# Tuning a minibinder against a Mesorhizobium oxygenase

The starting design is an 84-residue minibinder that lays its first strand against a 2OG-Fe(II) oxygenase from an unclassified Mesorhizobium. All structures here are computer models, and every effect on binding is predicted from them rather than measured.

Target sequence: MARQKAALERHFGRLLGQVEEPQFLHYREGDFFVPHQDGNTPLIHDESRFRKISAVIFLNRQSDNPSPESYAGGSLVLHGPYSGPDLRVAMPALPGSLVAFRSETTHEVTPVTRNERFTIVSWYRGT

Starting design: RKKSKRYLMILQLLQNGKMKEIKIFLDDEEINEETVLNDGEVLYIGIDPDRPGYFRIYDEDGEFLRTANEKELQEVIKEFIEEQ

Here is the predicted structure of the unmutated complex.
């Protein structure tokens, strides 16, 4: 955790504060998450507003090839900041990898179409 | 001209300890000697201001590789992240 924090600080060019308690997330077939931001936007007024960096750890593999441990669909898709061109950048879900982005980034999880998706998510707050 | 900012910055930390960075800019003119650091595995992408839905792809040294639409960009990113 502390070593990952330093890498995030270098990449995003800012100091980071407390990491939130990680959440284990389980998506079954048909589950999805609509486009949203995790924090750091004018539209978010609760404690989430202090989130600066979002981190997602993928636990099992996303693959179109069926296997007992893999799922299909359930893509993490990044759209970009609120006020610019709308993107669709789908990130590969490699087991054990962490993907990080600024918390104000609009993103979604597409519907899971086969099996189940498991992740751990956490957020870094500012200092 | 206003000071440019990176539009979308993504870090992926792989299980083997590798770090892969993806940096997307609103204009590919922002990919230059000042913004390319050449200090790791980085994919530089410029949004093409004249062609909606098109991107200009640059290698870690800032050298132009190819143009890509949204579907092709997805494959470029996948190959970059999954490359050993």
């Amino acid at each position: 955790m502390a070593r990952q924090k330093a890498a995030l600080e270098r990449h995003f060019g800012r100091l980071l504060g407390q990491v939130e308690e990680p959440q284990f997330l389980h998506y079954r077939e048909g589950d999805f998450f609509v486009p949203h931001q995790d924090g750091n936007t004018p539209l978010i007024h609760d404690e989430s507003r202090f989130r600066k960096i979002s981190a997602v750890i993928f636990l099992n593999r996303q693959s179109d090839n069926p296997s007992p441990e893999s799922y299909a669909g359930g893509s993490l898709v990044l759209h970009g900041p609120y006020s610019g061109p709308d993107l669709r950048v789908a990130m590969p879900a490699l087991p054990g990898s962490l993907v990080a982005f600024r918390s104000e980034t609009t993103h979604e999880v597409t519907p899971v179409t086969r099996n189940e998706r498991f992740t751990i998510v956490s957020w870094y707050r500012g200092t | 001209r206003k000071k440019s900012k990176r539009y979308l910055m993504i870090l992926q930390l792989l299980q083997n300890g590798k770090m892969k960075e993806i940096k997307i800019f609103l204009d590919d003119e922002e990919i230059n000697e000042e913004t390319v650091l050449n200090d790791g595995e980085v994919l530089y992408i410029g949004i093409d201001p004249d062609r909606p839905g098109y991107f200009r792809i640059y290698d870690e040294d800032g050298e132009f590789l190819r143009t890509a639409n949204e579907k092709e960009l997805q494959e470029v990113i996948k190959e970059f992240i999954e490359e050993q």

The binder's first strand forms backbone hydrogen bonds with target Leu98 and Ala100 and leans on the target helix around His11. Its other strands and second helix meet a long target loop, Gly84 to Pro95.

Each mutant is compared with the parent, the best design so far. Substitutions are always in the binder, and target residues are marked as such.

## 1. Positions 7 and 26

This mutant has leucine in place of Tyr7 and arginine in place of Leu26. Both original residues touch target Pro85, and Tyr7 also hydrogen-bonds to its backbone. A colleague expects weaker binding. Do the predictions agree?

Result: Yes, predicted binding is far weaker, and no reliable pose emerges. Leucine lacks tyrosine's ring and hydroxyl, which may matter along this proline-rich stretch.

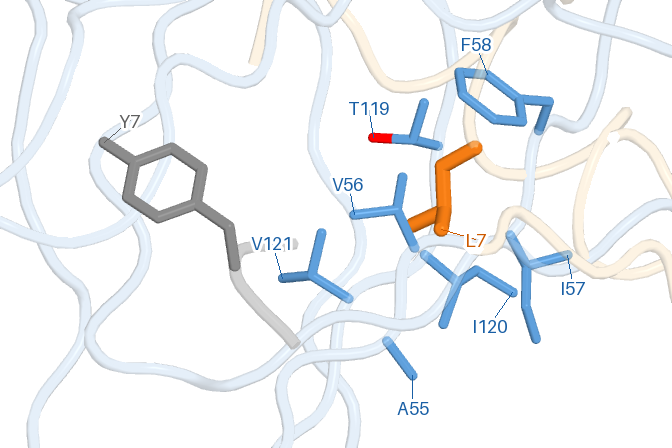
Leucine at 7 overlaid on the parent's pose near target Ala55 to Phe58 and Thr119 to Val121, with old side chains gray, new ones orange and the target blue. These views use one predicted model apiece and draw its polar contacts as dashes; only those that persist from model to model count as bonds in the text.

## 2. Positions 9 and 30

Met9 rests on target His11 and Phe12, while Glu30 has no stable contact. Do serine in place of Met9 and lysine in place of Glu30 impair predicted binding?

Result: Yes, severely. The model finds no convincing placement, perhaps because serine is too small and polar to cover those rings.

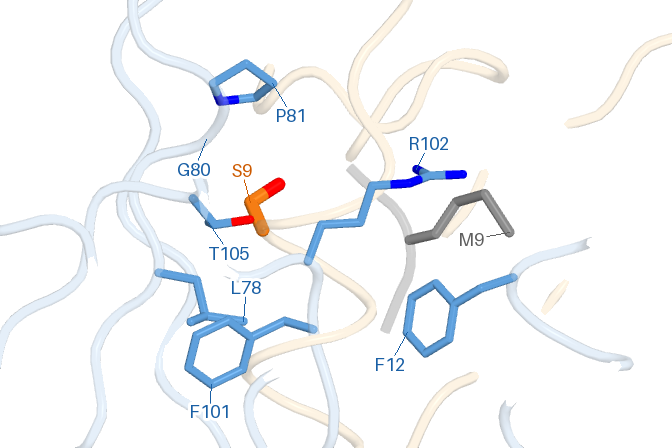
Serine at 9 overlaid on the parent's pose, near target Phe12 and Arg102.

## 3. Positions 21 and 81

Glu21, in the second strand, hydrogen-bonds to target His11. Ile81, in the second helix, touches target Pro92. With arginine in place of Glu21 and valine in place of Ile81, is affinity gained or lost?

Result: Much predicted affinity is lost, and the pose is uncertain. Arginine removes a hydrogen-bond acceptor and valine shortens a nonpolar contact; either could be responsible.

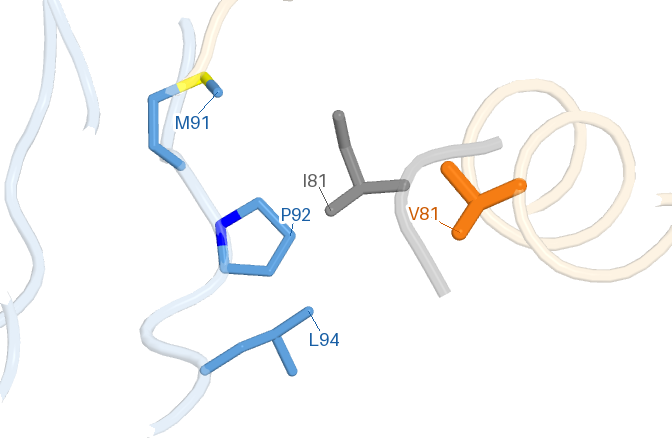
Valine at 81 overlaid on the parent's pose, near target Met91, Pro92 and Leu94.

## 4. Positions 74 and 81

Gln74 hydrogen-bonds to the backbone of target Ala90, and Ile81 meets target Pro92. Evaluate tryptophan in place of Gln74 with serine in place of Ile81: better, worse or equivalent?

Result: A far worse binder, by prediction. Trp74 touches target Ala90 without the hydrogen bond, and Ser81 only grazes target Leu94. The binder shifts and Tyr7 leaves target Pro85, suggesting that the helix helps position the strand.

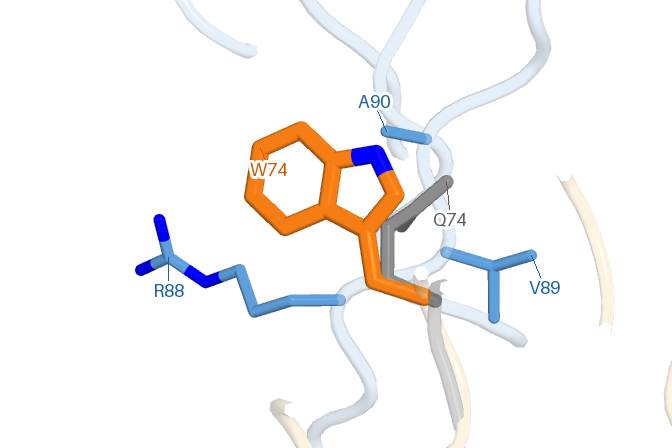
Tryptophan at 74 with target Arg88, Val89 and Ala90.

## 5. Positions 9 and 12

Here glutamate stands in place of both Met9 and Gln12. Met9 covers target His11 and Phe12; Gln12 hydrogen-bonds to target Pro92 and Ser97 and touches target Val99. Is a colleague justified in expecting poorer binding?

Result: Yes, predicted binding falls sharply, with no dependable pose. Burying charges against largely nonpolar surfaces is probably costly.

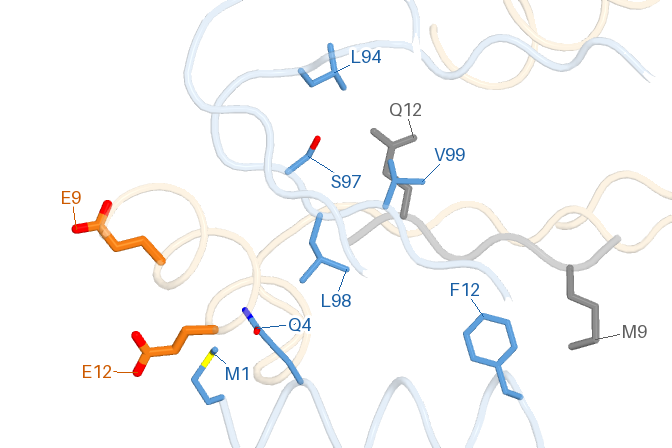
Glutamates at 9 and 12 overlaid on the parent's pose, near target Phe12, Ser97 and Val99.

## 6. Positions 11 and 22

Leu11 nestles against target Leu8 and His11, and Ile22 against target Met91. Do lysine in place of Leu11 and leucine in place of Ile22 weaken the modelled interaction?

Result: Yes, greatly, and no clear pose remains. A charge in the nonpolar space beside the target helix is the likelier cause.

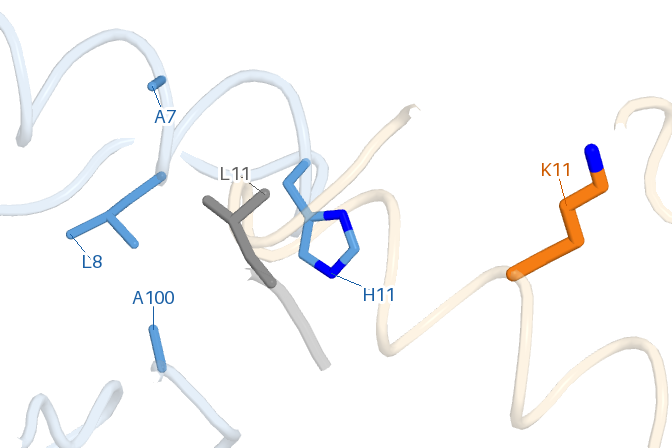
Lysine at 11 overlaid on the parent's pose, near target Ala7, Leu8, His11 and Ala100.

## 7. Positions 11 and 12

Leu11 contacts the target helix, while Gln12 hydrogen-bonds to target Pro92 and Ser97. Does phenylalanine in place of Leu11, with leucine in place of Gln12, gain or lose affinity?

Result: It gains predicted affinity and becomes the parent. Phe11 additionally reaches target Ala7, Phe12, Leu98 and Ala100, and Leu12 meets target Met91. Binder Glu70 gains a hydrogen bond to the backbone of target Arg88. Nonpolar packing may outweigh the lost glutamine bonds, though neither substitution is tested alone.

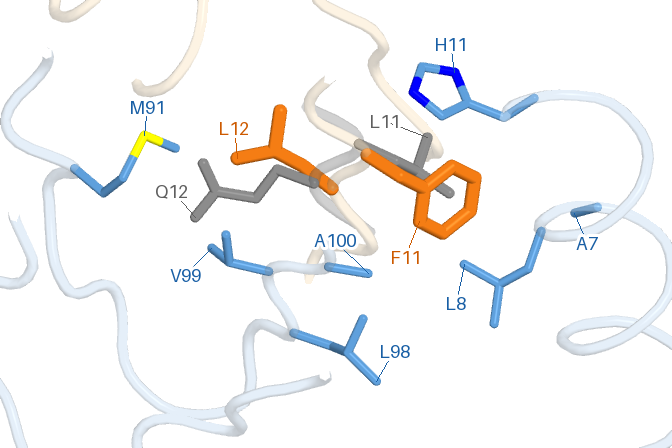
Phenylalanine at 11 and leucine at 12, with target Leu8, His11, Met91 and Val99.

## 8. Positions 11 and 26

Phe11 lies between the target's helix and strand, and Leu26 touches target Pro85. How does leucine in place of Phe11, with aspartate in place of Leu26, compare: better, worse or equivalent?

Result: Worse in the prediction. Leu11 keeps its backbone bond but packs only against target His11, while Asp26 makes no lasting contact. Aspartate may suit the proline surface poorly, but this pair cannot separate the causes.

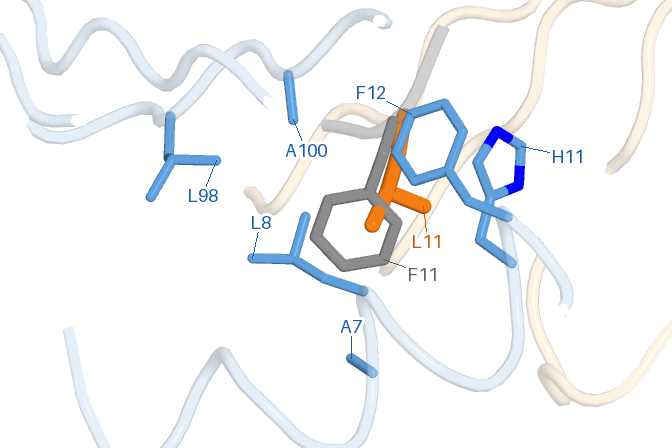
Leucine replacing Phe11, with target Ala7, Leu8, His11 and Phe12.

## 9. Positions 6 and 12

Arg6 grazes target Arg102, and Leu12 rests on target Met91. A colleague thinks glutamate in place of Arg6, with glutamine in place of Leu12, will bind more poorly. Is that so?

Result: Yes, predicted binding is weaker. Glu6 finds no partner, and Gln12 only brushes target Leu94 and Ser97 to Val99. This fits a nonpolar preference at 12, although Glu6 may contribute.

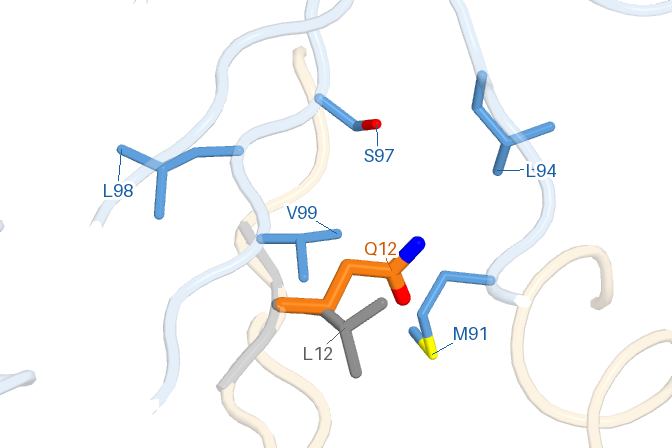
Glutamine at 12 with target Met91, Leu94 and Val99.

## 10. Positions 8 and 10

Binder Leu8 lightly touches target Leu78, and Ile10 sits against target Leu78 and Met91. Do lysine in place of Leu8 and leucine in place of Ile10 impair binding?

Result: Yes, the predicted loss is large. Lys8 has no stable contact, and Leu10 faces target His11, Phe12 and Arg102 while Met9 moves to target Leu78. The strand appears to have slipped out of its original alignment.

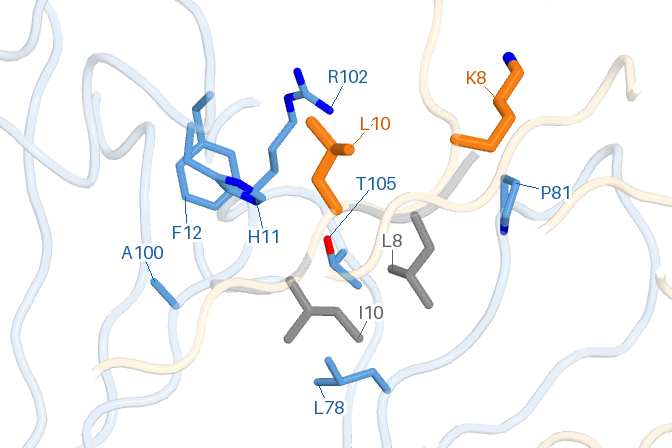
Lysine at 8 and leucine at 10, with target His11, Phe12, Leu78 and Arg102.

## 11. Positions 9 and 70

Met9 contacts target His11, Phe12 and Arg102, and Glu70 bonds to the backbone of target Arg88. Is affinity gained or lost with tryptophan in place of Met9 and glycine in place of Glu70?

Result: Predicted affinity is lost. Trp9 keeps target His11 and Phe12 but not Arg102, and Gly70 loses its bond. Tryptophan may fit less readily than flexible methionine, and glycine may loosen the helix.

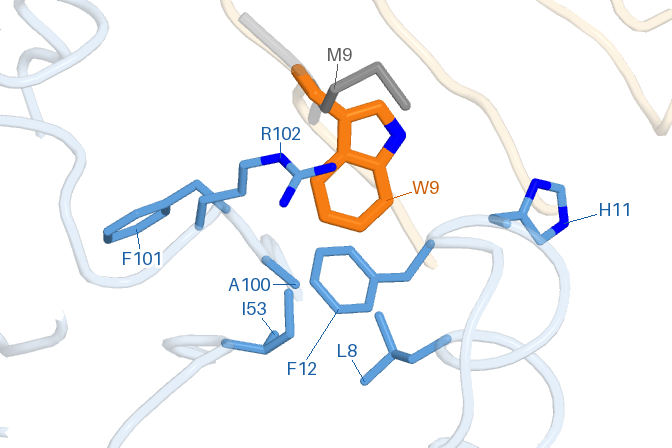
Tryptophan at 9 with target His11, Phe12 and Arg102.

## 12. Positions 55 and 74

Phe55, in the fourth strand, touches target Leu87, and Gln74 bonds to the backbone of target Arg88 and Ala90. Evaluate leucine in place of Phe55 with glutamate in place of Gln74.

Result: The binder is predicted to be far worse. The pose moves, and neither new residue holds a contact. Leucine has less reach, and glutamate cannot donate hydrogen bonds as glutamine does, so both may release the target loop.

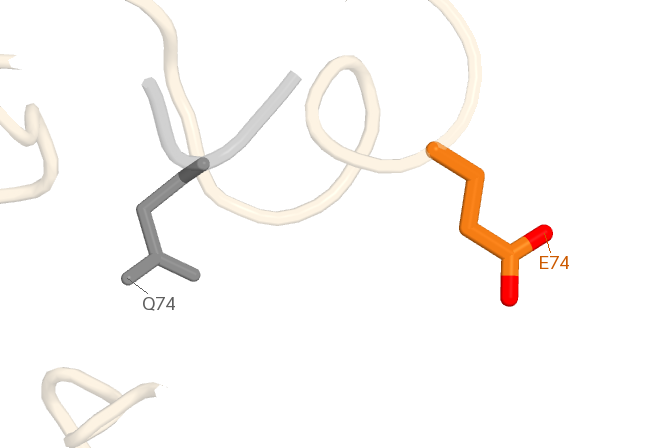
Glutamate at 74 with the parent overlaid on the mutant's pose, and no target residue near enough to draw.

## 13. Positions 15 and 22

Gln15, in a loop, lies against target Gly96, and Ile22 skims target His11. Would you agree with a colleague that tryptophan in place of Gln15, with methionine in place of Ile22, binds less well?

Result: Yes, far less well by prediction, with no trustworthy pose. Tryptophan may crowd the target's turn, but the contacts do not establish a cause.

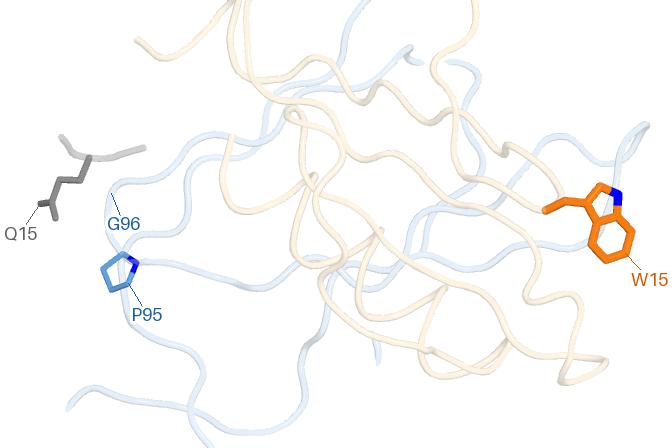
Tryptophan at 15 overlaid on the parent's pose, near target Pro95 and Gly96.

## 14. Positions 39 and 81

Asp39, in a loop, scarcely reaches target Arg10, and Ile81 touches target Pro92. Do alanine in place of Asp39 and threonine in place of Ile81 harm predicted binding?

Result: Yes, substantially. Ala39 has no steady contact, and although Thr81 touches target Pro92 and Leu94, Tyr7 loses target Gly80, Pro81 and Gly84. A polar group may suit the Pro92 patch poorly.

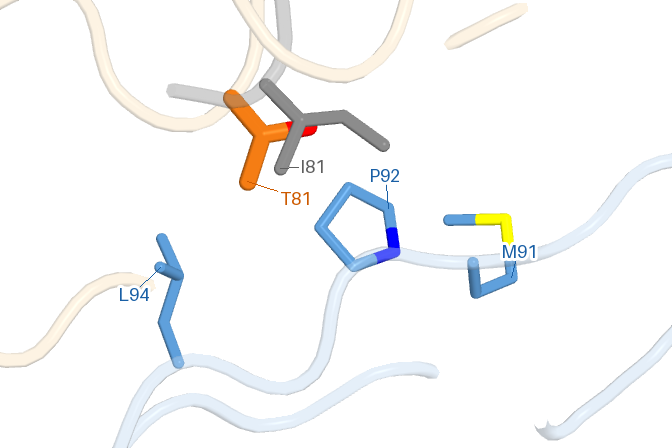
Threonine at 81 with target Met91, Pro92 and Leu94.

## 15. Positions 74 and 81

Gln74 bonds to the target loop's backbone, and Ile81 rests on target Pro92. Does tyrosine in place of Gln74, with leucine in place of Ile81, gain or lose affinity?

Result: Neither; predicted affinity is about the same, and the parent stays. Tyr74 covers target Ala90 and Pro92, and Leu81 covers target Pro92 and Leu94. New packing may offset the lost hydrogen bonds and some lost Tyr7 contacts.

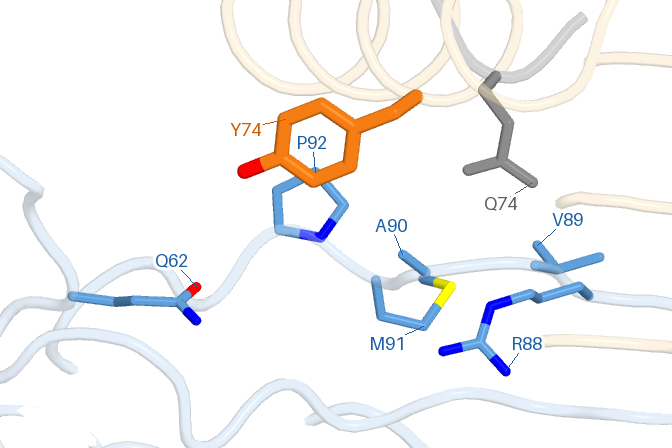
Tyrosine at 74 with target Arg88 to Pro92.

## 16. Positions 21 and 55

Glu21 bonds to target His11, and Phe55 contacts target Leu87. Is asparagine in place of Glu21, with serine in place of Phe55, better, worse or equivalent?

Result: Far worse as modelled, with no settled pose. Both side chains are shorter and may miss their partners, and serine may also weaken the binder's own packing.

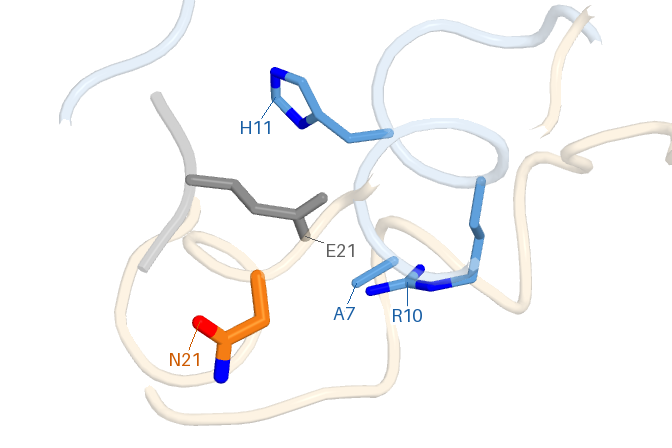
Asparagine at 21 overlaid on the parent's pose, near target Ala7, Arg10 and His11.

## 17. Positions 21 and 55

The same contacts, with target His11 and Leu87, now face arginine in place of Glu21 and leucine in place of Phe55. A colleague expects poorer binding. What is your view?

Result: The prediction agrees, by a wide margin. The binder shifts, and neither new residue keeps a contact. Nearby target Arg10 may repel arginine, though Leu55 also appears in unsuccessful mutant 12.

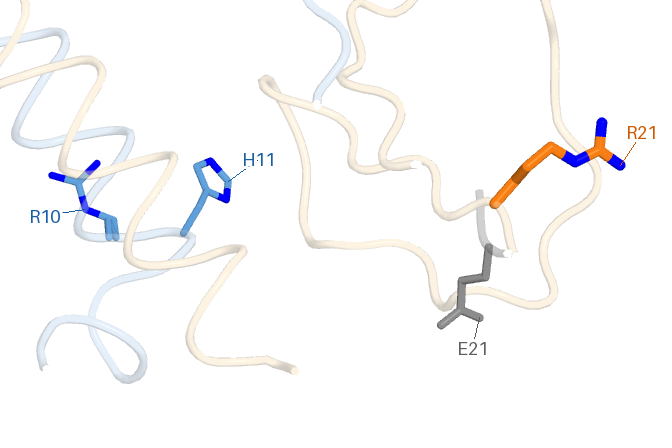
Arginine at 21 with target Arg10 and His11.

## 18. Positions 11 and 32

Phe11 packs between the target's helix and strand, while Asn32, in the first helix, has no stable contact. Do leucine in place of Phe11 and lysine in place of Asn32 impair binding?

Result: No, predicted binding improves, and both substitutions are kept. Leu11 touches target Ala7, Leu8 and His11, retains its bond to target Ala100 and adds one to target His11. Leu12 moves onto target Val99. Lys32 makes no steady contact, so any role it has is unexplained. Phenylalanine thus seems dispensable, pointing to Asp26 as the likelier problem in mutant 8.

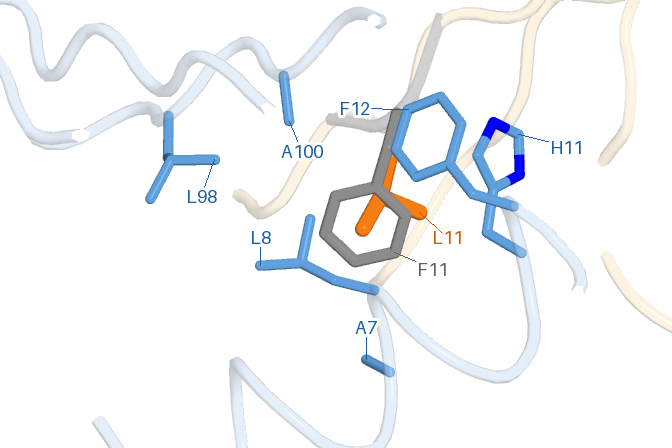
Leucine replacing Phe11, with target Ala7, Leu8, His11 and Ala100.

## What the target wants

Mutant 18 is the best design overall, with a confidently modelled interface and far better predicted binding than the start. Its only net changes are leucine in place of Gln12 and lysine in place of Asn32.

Final design: RKKSKRYLMILLLLQNGKMKEIKIFLDDEEIKEETVLNDGEVLYIGIDPDRPGYFRIYDEDGEFLRTANEKELQEVIKEFIEEQ

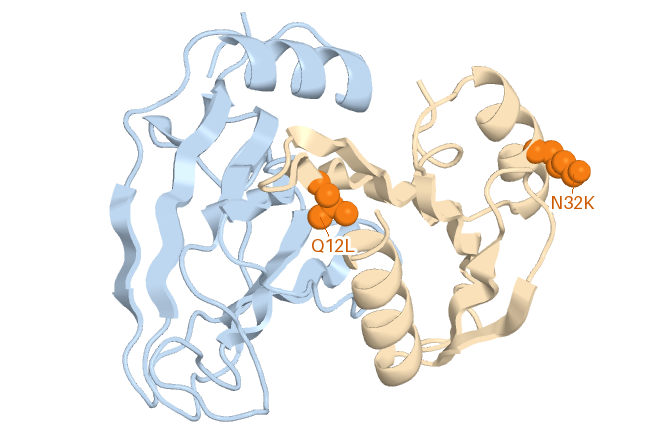
The final complex, target pale blue and binder pale orange, with side chains that differ from the start as orange spheres.

Because substitutions come in pairs, preferences at single positions remain inferences. The predictions favor a largely nonpolar first strand, with binder Leu11 and Leu13 backbone-bonded to target Ala100 and Leu98. They favor Tyr7 beside target Pro85, Leu8 and Ile10 on target Leu78, Met9 on target His11 and Phe12, leucine or phenylalanine at 11, and leucine at 12 near target Val99.

Around that strand, they favor Glu21 bonding to target His11, Phe55 against the long target loop, and isoleucine or leucine at 81 over target Pro92. Position 74 accepts glutamine, or tyrosine when paired with Leu81. They disfavor charges at 8, 9, 11, 12 and 26, smaller side chains at 55 and 81, and changes that pull the first strand out of alignment.